An aspartate, the only acidic residue in the site, sits on a helix beside a histidine and a leucine. The target that carries it is a glycosyl transferase family protein from Pseudomonas syringae group genomosp. 7, possibly just one domain, and the binder is a nanobody.

Target sequence: MSFLPLTDKVHALQLQGRQVALFQPSERLAGAIVFYSQSLLETLASDRQLNSFLANADKNVAVMESLQVPRPPLRIIDSVKVGERSYYFVSQAPMAVDN

Starting nanobody: QVQLVESGGGLAQAGGSLRLSCAASGRTFGILMMAWFRQPPGKEREFVAAGSWRTGSTYYADSVKGRFTISRDNAKNTVYLQMNSLKPEDTAVYYCAAEVGSDSSSNDLDLYWGQGTQVTVSS

Folding the sequences together gives this model.
Amino acid sequence: MSFLPLTDKVHALQLQGRQVALFQPSERLAGAIVFYSQSLLETLASDRQLNSFLANADKNVAVMESLQVPRPPLRIIDSVKVGERSYYFVSQAPMAVDN
Amino acid sequence: QVQLVESGGGLAQAGGSLRLSCAASGRTFGILMMAWFRQPPGKEREFVAAGSWRTGSTYYADSVKGRFTISRDNAKNTVYLQMNSLKPEDTAVYYCAAEVGSDSSSNDLDLYWGQGTQVTVSS
């Protein structure tokens, strides 16, 4: 299974002006991003870093490798499966609950 | 080094259609994504559509979804933008862009740009 679809989605978000970071990435994911995207993405080591990064909900997107679907206030905006593992693109549900 | 040449721009009536072409030449083996951007009069350049060179997946700005279609001719290193149901708001200079990768060090996206083609949609 190839990480190409995942890295293509990262590039598409970047072309749209979004900024992408990796939440607690495995070595496999981090290596695939460097190899296929030829760029380093910010990594988020803690829930605090994740929440701070996602506070800019219009721009910032995180990639998560959780086996559980993230809960509000996080919103899954896309996902991809690589082999048996799912990778989730998440944004914060902004004050858009009122929107 | 990648060179991009757009064509197909011009004048259209509202509700009409145009098809833009972008021919890529040079070191095209490194292209990851081909994209269309546009710059409306007095505004900043904005994303329109992109297509993955390696997977064939396509991506669109919300303002053009369902009206514009990006496609590719693999044999010719050419990408197309079919623009249907044109609106005066689509009036802009349309730019083709190629995102290429580098094996050396991490960077933000490296984009090569065409010279642009004018699209004018009259009401």
């Amino acid at each position: 299974m190839s990480f190409l679809p995942l890295t293509d989605k990262v590039h598409a978000l970047q072309l749209q002006g979004r900024q992408v970071a990796l939440f607690q990435p495995s070595e496999r994911l981090a290596g695939a991003i460097v190899f296929y995207s030829q760029s380093l993405l910010e990594t988020l080591a803690s829930d605090r870093q994740l929440n701070s990064f996602l506070a800019n909900a219009d721009k910032n997107v995180a990639v998560m490798e959780s086996l559980q679907v993230p809960r509000p206030p996080l919103r899954i905006i896309d996902s991809v499966k690589v082999g048996e593992r799912s990778y989730y693109f998440v944004s914060q549900a902004p004050m858009a609950v009122d929107n | 080094q990648v060179q991009l040449v757009e064509s197909g721009g011009g004048l259209a009536q509202a509700g009409g259609s145009l098809r833009l072409s972008c021919a890529a030449s040079g070191r095209t083996f490194g292209i990851l994504m081909m994209a269309w951007f546009r710059q409306p009069p007095g505004k900043e350049r904005e994303f329109v559509a992109a297509g993955s060179w390696r997977t064939g997946s396509t991506y669109y700005a919300d303002s053009v979804k369902g009206r514009f279609t990006i496609s590719r001719d693999n044999a010719k290193n050419t990408v197309y933008l079919q623009m249907n149901s044109l609106k005066p708001e689509d009036t802009a200079v349309y730019y083709c862009a190629a995102e290429v990768g580098s094996d050396s060090s991490s960077n933000d996206l490296d984009l090569y740009w065409g010279q642009g083609t004018q699209v004018t949609v009259s009401s």

Numbering is sequential along each chain, with no antibody scheme. All structures and binding changes here are computational predictions, not experimental observations.

The target's aspartate, D8, initially meets the nanobody's S52, R54 and T55 in CDR2. Further along the helix, target H11 meets the nanobody's L32 and E99, while target L15 lies against its M33, F37, F47 and L109. Target Y36 and S37 lead into a loop of Q38, S39 and L40.

Each candidate mutates the parent, the best nanobody so far, and is compared with it. Mutations come in pairs, so their separate effects are usually uncertain.

## Candidate 1: positions 101 and 111

Both mutations are in CDR3: G to D at position 101 and L to M at position 111. The old residues only graze target Q38 and L15, respectively.

The candidate scores far below the parent and has no reliable pose. Such light contacts explain little, though replacing glycine may restrict the shapes the loop can take.

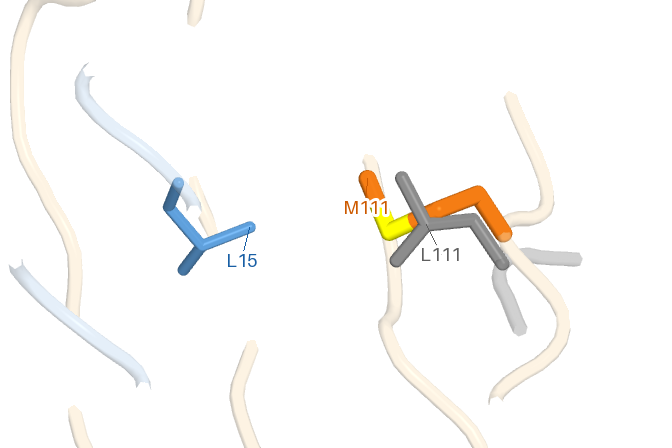
L to M at position 111 beside target L15, with the old side chain gray, the new one orange and target residues blue. Each close-up shows one of several predicted models, with close polar atoms joined by dashes; the description keeps to bonds found in a majority of the models.

## Candidate 2: positions 50 and 106

The mutations are A to W at position 50 in CDR2 and S to W at position 106 in CDR3. A50 brushes target L15, and S106 brushes target S39 and L40.

Predicted affinity decreases sharply, and the complex cannot be placed with confidence. A light contact need not mean spare room, and either tryptophan may be too bulky.

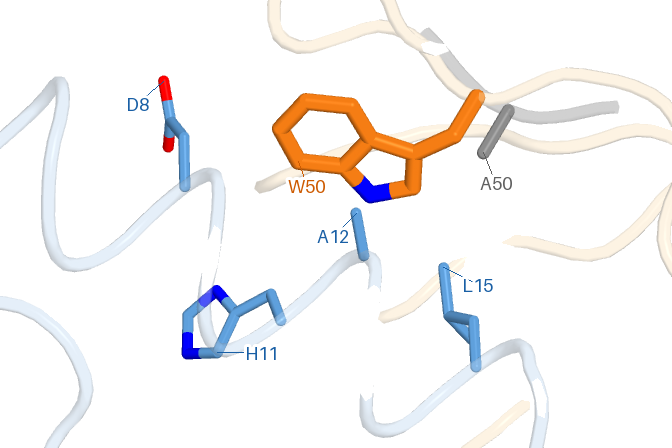
A to W at position 50, with target D8, H11, A12 and L15.

## Candidate 3: positions 32 and 52

L to I at position 32 alters a CDR1 residue lying against target H11. S to K at position 52 replaces a CDR2 serine that touches and hydrogen-bonds to target D8.

The pair is far inferior by the score, with no dependable pose. Lysine complements aspartate in charge, but may be too long for a spot where a short hydroxyl already reaches. Isoleucine's branching could also contribute.

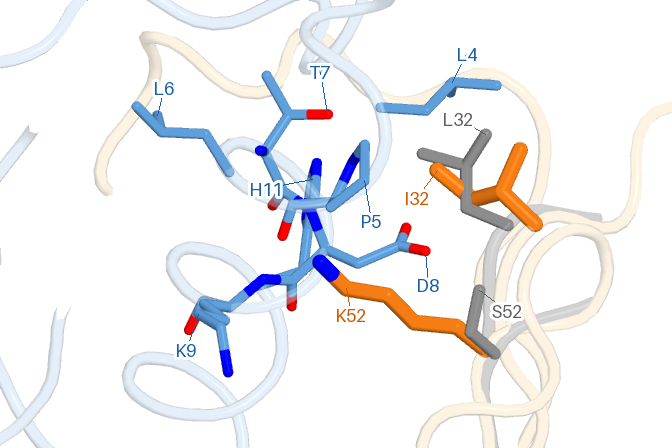
S to K at position 52 and L to I at position 32, overlaid on the parent's pose near target D8 and H11.

## Candidate 4: positions 101 and 107

G to D at position 101 is now paired with N to L at position 107. G101 skims target Q38, while N107, also in CDR3, makes no consistent contact.

This candidate comes out far behind in the prediction, and its placement is uncertain. Two large losses sharing D101 cast suspicion on that aspartate without isolating it.

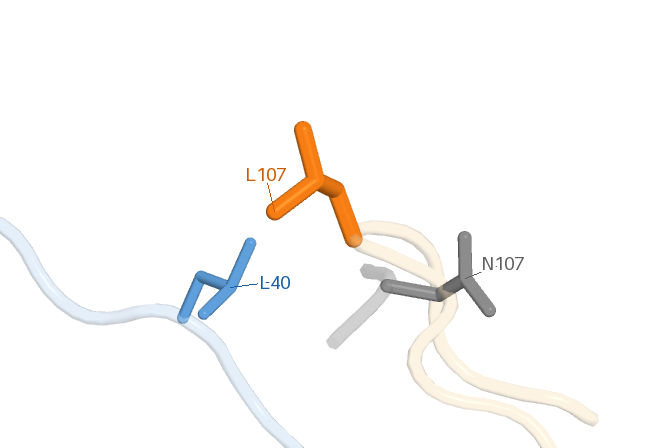
N to L at position 107, with target L40.

## Candidate 5: positions 106 and 111

CDR3 takes S to K at position 106 and L to D at position 111. S106 lightly touches target S39 and L40, and L111 lightly touches target L15.

The mutations are predicted to diminish binding greatly, leaving no trustworthy pose. A carboxylate is a poor neighbor for the target's leucine, although the lysine may share responsibility.

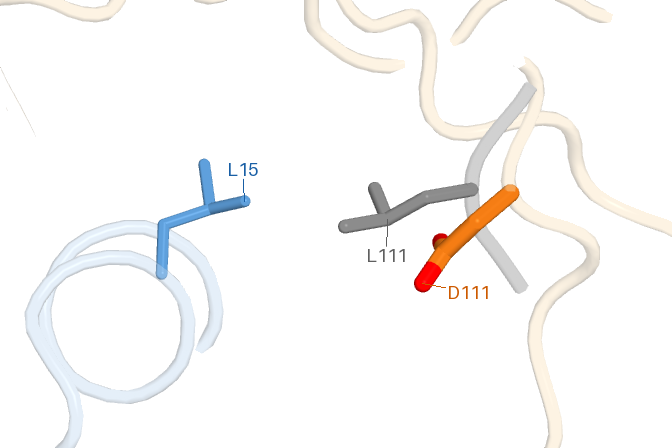
L to D at position 111, overlaid on the parent's pose beside target L15.

## Candidate 6: positions 32 and 102

L to R at position 32 replaces the CDR1 leucine against target H11. S to Y at position 102 enlarges a CDR3 residue that just reaches target Q38.

Predicted affinity increases, and this candidate becomes the parent. R32 hydrogen-bonds to the backbone of target S37, and Y102 rests against target Q38 and S39, while the nanobody's E99 loses its packing against target H11. Both longer side chains reach the region where the target's loop begins, so either may account for the gain.

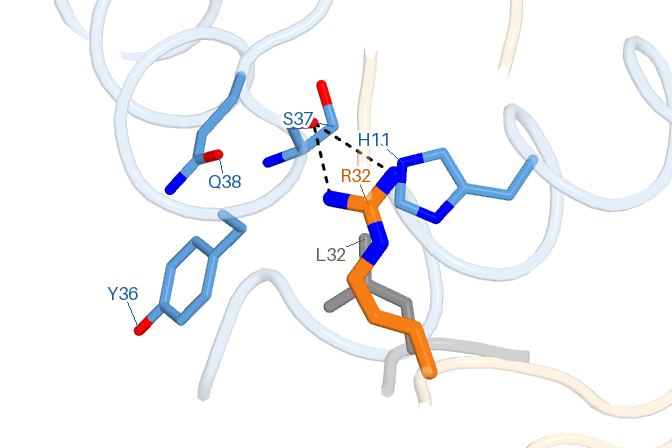
L to R at position 32, with target H11, Y36, S37 and Q38.

## Candidate 7: positions 101 and 109

The CDR3 mutations are G to R at position 101 and L to V at position 109. G101 now has no stable contact, whereas L109 sits against target Q14 and L15.

The result scores well below the parent, without a credible pose. Valine may fall short of the helix, or the loop may need its glycine.

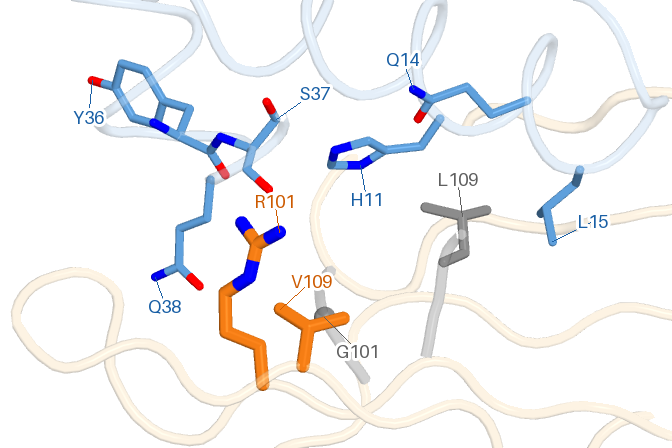
L to V at position 109 and G to R at position 101, overlaid on the parent's pose near target Q14, L15 and Q38.

## Candidate 8: positions 54 and 109

R to F at position 54 accompanies L to M at position 109. In this parent, R54 touches target L4, forms a salt bridge with D8, and hydrogen-bonds to H11 and the Y36 backbone. L109 covers target Q14 and L15.

Predicted affinity decreases steeply, and no convincing pose emerges. Phenylalanine offers neither charge nor hydrogen-bond donors, which may leave the target's acidic patch poorly matched. The methionine's share is unknown.

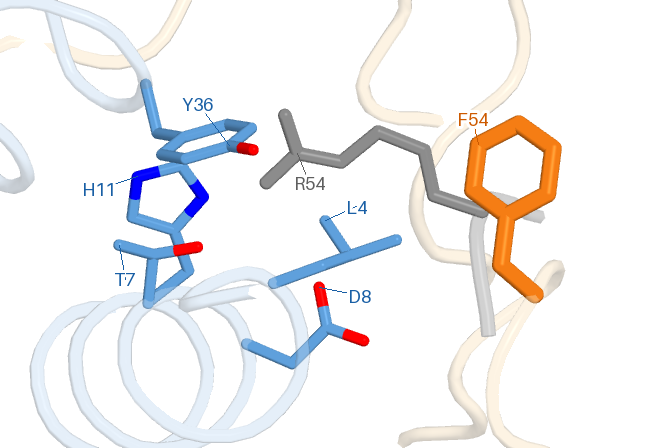
R to F at position 54, with target L4, D8, H11 and Y36.

## Candidate 9: positions 59 and 109

Y to T at position 59 shrinks a CDR2 residue spanning target D8, K9 and A12. L to F at position 109 enlarges the one against target Q14 and L15.

By the score, the candidate is much inferior, and its pose is unresolved. Threonine probably cannot cover the helix as a ring does, while phenylalanine may crowd the space that leucine fits.

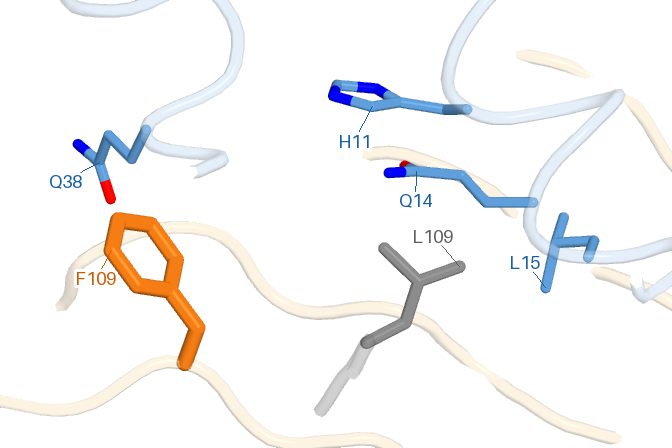
L to F at position 109, overlaid on the parent's pose near target H11, Q14 and L15.

## Candidate 10: positions 54 and 111

R to M at position 54 replaces the arginine that contacts target L4, D8, H11 and Y36. L to F at position 111 puts a ring where leucine grazes target L15.

In the prediction this comes out far behind, with no settled pose. Methionine keeps much of arginine's length but none of its charge, again suggesting that a hydrophobic residue is unsuitable here. F111 may add to the loss.

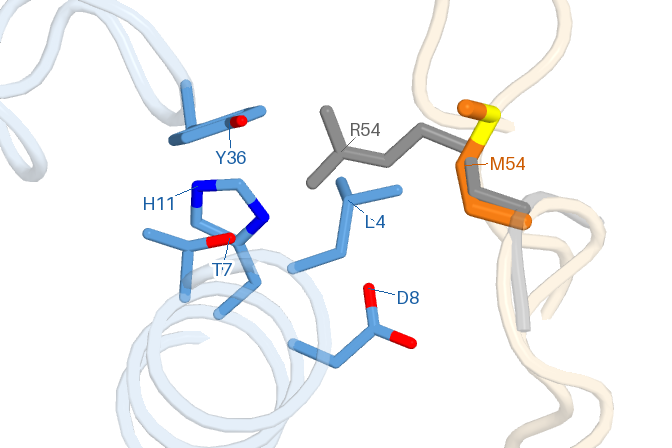
R to M at position 54, overlaid on the parent's pose near target L4, D8 and H11.

## Candidate 11: positions 55 and 102

The pair is T to N at position 55 and Y to L at position 102. T55 touches target L4 and D8 and hydrogen-bonds to the latter. Y102 lies on target Q38 and S39.

It scores far below the parent and cannot be positioned reliably. Asparagine can hydrogen-bond, but lacks threonine's methyl group and short reach. Leucine may also cover the polar loop less well than tyrosine.

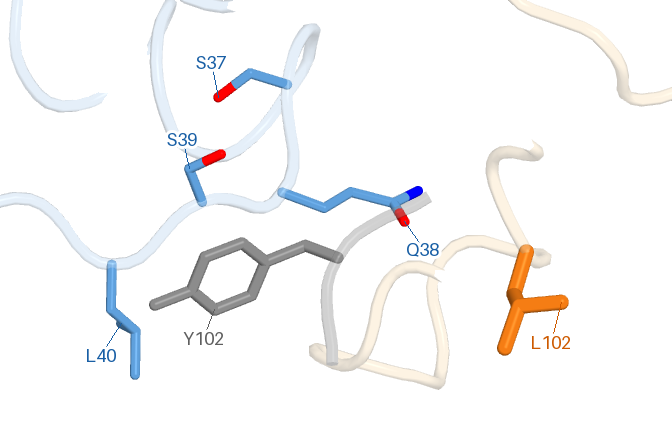
Y to L at position 102, overlaid on the parent's pose near target Q38 and S39.

## Candidate 12: positions 54 and 59

CDR2 takes R to K at position 54 and Y to F at position 59. R54 bonds to target D8, H11 and Y36 and touches L4, while Y59 spans target D8, K9 and A12.

The candidate is superior by the score and becomes the parent. F59 keeps the same contacts, so the hydroxyl seems dispensable. K54 merely brushes target L4, but the nanobody's R32 takes over the salt bridge to target D8 and hydrogen-bonds to T7, giving up the S37 backbone. Its L109 gains packing against target H11, while M33 loses packing against that histidine and T55 against D8.

Lysine may make room for R32 while preserving a positive charge, which phenylalanine and methionine at position 54 lack.

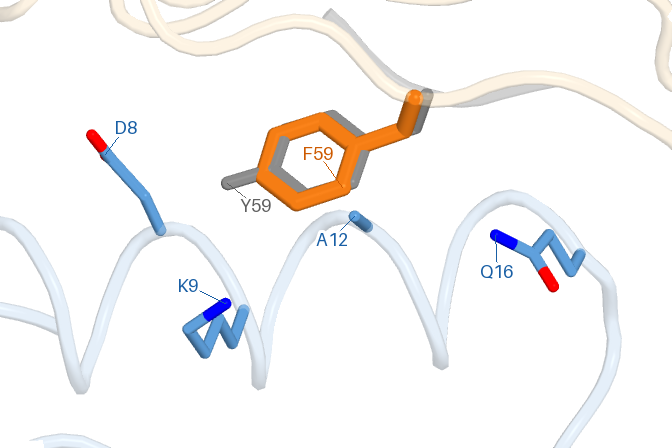
Y to F at position 59, with target D8, K9, A12 and Q16.

## Candidate 13: positions 99 and 108

In CDR3, E to K at position 99 reverses the charge of a residue that touches and hydrogen-bonds to target H11. D to L at position 108 changes one with no regular contact.

Predicted affinity decreases. K99 still touches target H11 but loses the hydrogen bond, and L108 only skims target Q38. The nanobody's M33 regains target H11, but L109 slips off H11 and Q14, and Y102 off S39. The histidine may prefer an acceptor opposite it, and losing two acidic residues may shift CDR3.

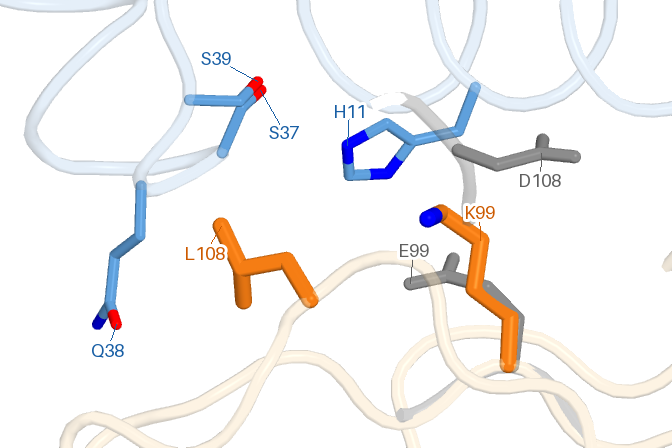
E to K at position 99 and D to L at position 108, with target H11 and Q38.

## Candidate 14: positions 102 and 107

Y to T at position 102 removes the ring against target Q38 and S39. N to R at position 107 lengthens a residue now grazing target L40.

The candidate comes out behind in the prediction. T102 hardly reaches target Q38, and R107 does no more than asparagine did at target L40. Lost coverage of the loop is the likelier cause.

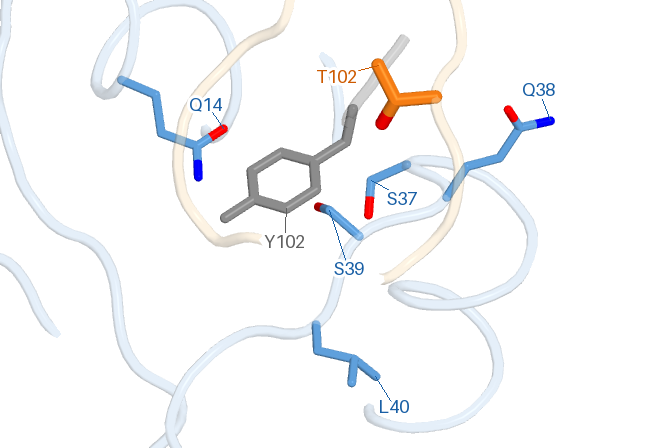
Y to T at position 102, with target Q38, S39 and L40.

## Candidate 15: positions 59 and 102

F to N at position 59 joins Y to T at position 102. The old rings cover target D8, K9 and A12, and target Q38 and S39, respectively.

This pair is predicted to diminish binding severely, and the pose becomes uncertain. T102 accompanied a milder loss in candidate 14, so N59 probably adds harm, consistent with the helix favoring a ring there.

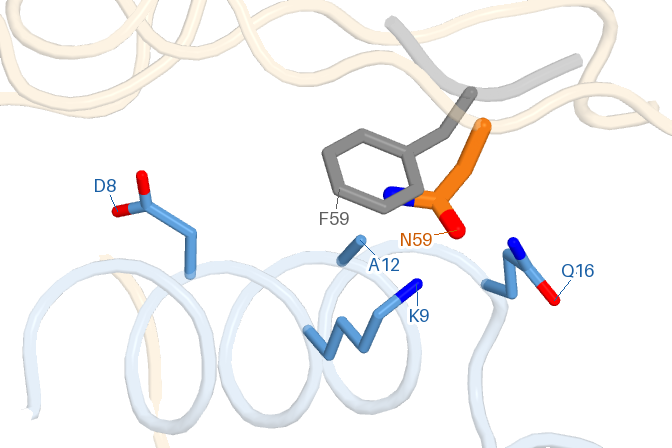
F to N at position 59, with target D8, K9 and A12.

## Candidate 16: positions 102 and 110

Y to R at position 102 replaces the ring on target Q38 and S39. D to K at position 110 reverses a CDR3 charge with no lasting target contact.

The candidate scores above the parent and takes its place. R102 hydrogen-bonds to target H11, Q14 and S37, including the S37 backbone, and lies against S39. The nanobody's N107 gains a hydrogen bond to target S39. Arginine's reach and multiple donors plausibly suit this polar junction of helix and loop. K110 makes no steady contact either, but could act indirectly.

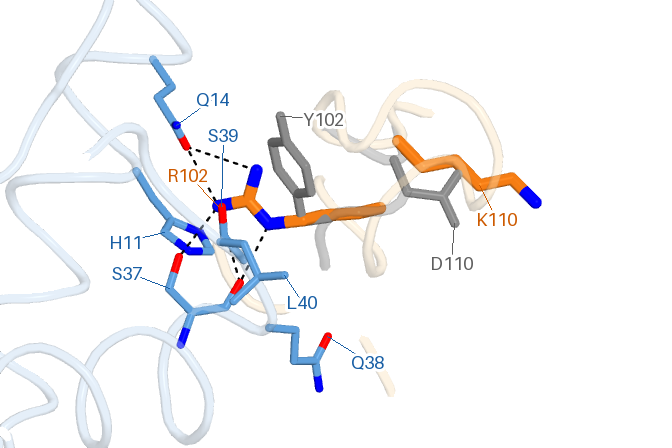
Y to R at position 102 and D to K at position 110, with target H11, Q14, S37 and S39.

## Candidate 17: positions 32 and 102

The mutations are R to S at position 32 and R to Y at position 102. R32 bonds to target T7, D8 and the Y36 backbone and touches H11. R102 bonds to target H11, Q14 and S37 and touches S39.

Predicted affinity decreases greatly. S32 only brushes target H11, Y102 keeps just the packing on target S39, and the nanobody's N107 loses its bond to that serine. Since Y102 served in earlier parents, the size of the drop suggests that losing R32 matters considerably.

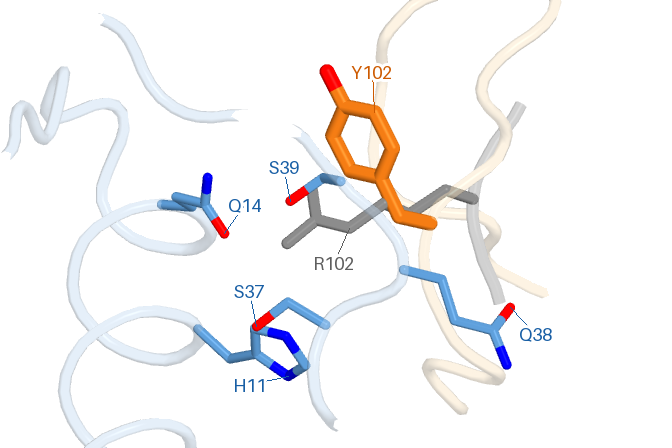
R to Y at position 102, with target H11, Q14, S37 and S39.

## Candidate 18: positions 32 and 109

R to K at position 32 keeps the charge of the residue contacting target T7, D8, H11 and Y36. L to A at position 109 trims the side chain against target H11, Q14 and L15.

The candidate is far inferior by the score. K32 retains only the hydrogen bond to the target's Y36 backbone, and A109 has no consistent contact. The nanobody's R102 also loses its bonds to target H11, Q14 and the S37 backbone. Lysine probably cannot bridge partners as arginine does, and L109 may help hold CDR3 in place.

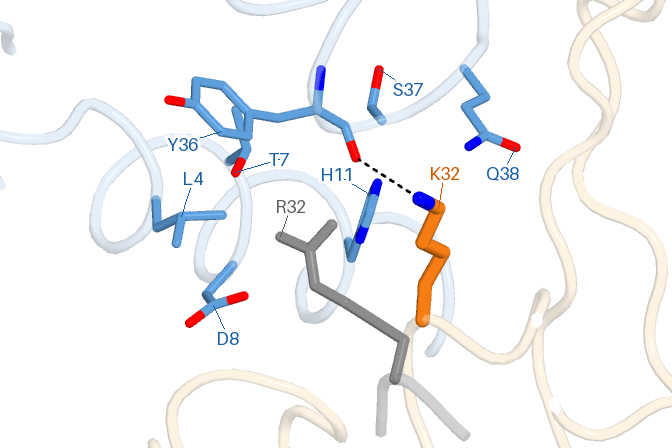
R to K at position 32, with target T7, D8, H11 and Y36.

## What the target favors

Candidate 16 is the best overall, scoring far above the starting nanobody with a confidently predicted interface. It carries R32, K54, F59, R102 and K110.

Final nanobody: QVQLVESGGGLAQAGGSLRLSCAASGRTFGIRMMAWFRQPPGKEREFVAAGSWKTGSTFYADSVKGRFTISRDNAKNTVYLQMNSLKPEDTAVYYCAAEVGRDSSSNDLKLYWGQGTQVTVSS

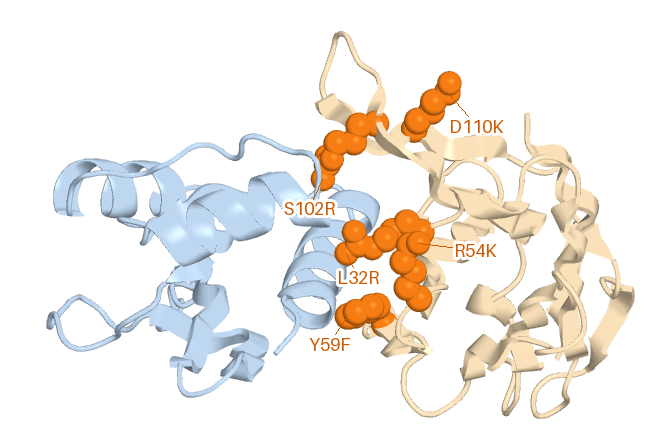
The whole final complex, with the target pale blue, the nanobody pale orange and side chains that differ from the start as orange spheres.

The predictions favor long, hydrogen-bonding side chains on the polar part of the site: arginine at nanobody position 32 for target T7, D8 and Y36, and at position 102 for target H11, Q14 and S37. The nanobody's short hydroxyl residues S52 and T55 also hold target D8, while its E99 pairs with target H11 and its N107 with target S39.

Along the helix, the predictions favor closely fitted hydrophobic residues. An aromatic ring at nanobody position 59 covers target D8, K9 and A12, and the nanobody's M33, F37, F47, L109 and L111 surround target L15.

With the caution that every mutation had a partner, the predictions argue against replacing the nanobody's G101, L109 or L111, placing bulky residues at 50, 52 or 106, or reversing the charge at 99. They also disfavor hydrophobic residues at 54 and small polar ones at 32, 59 and 102.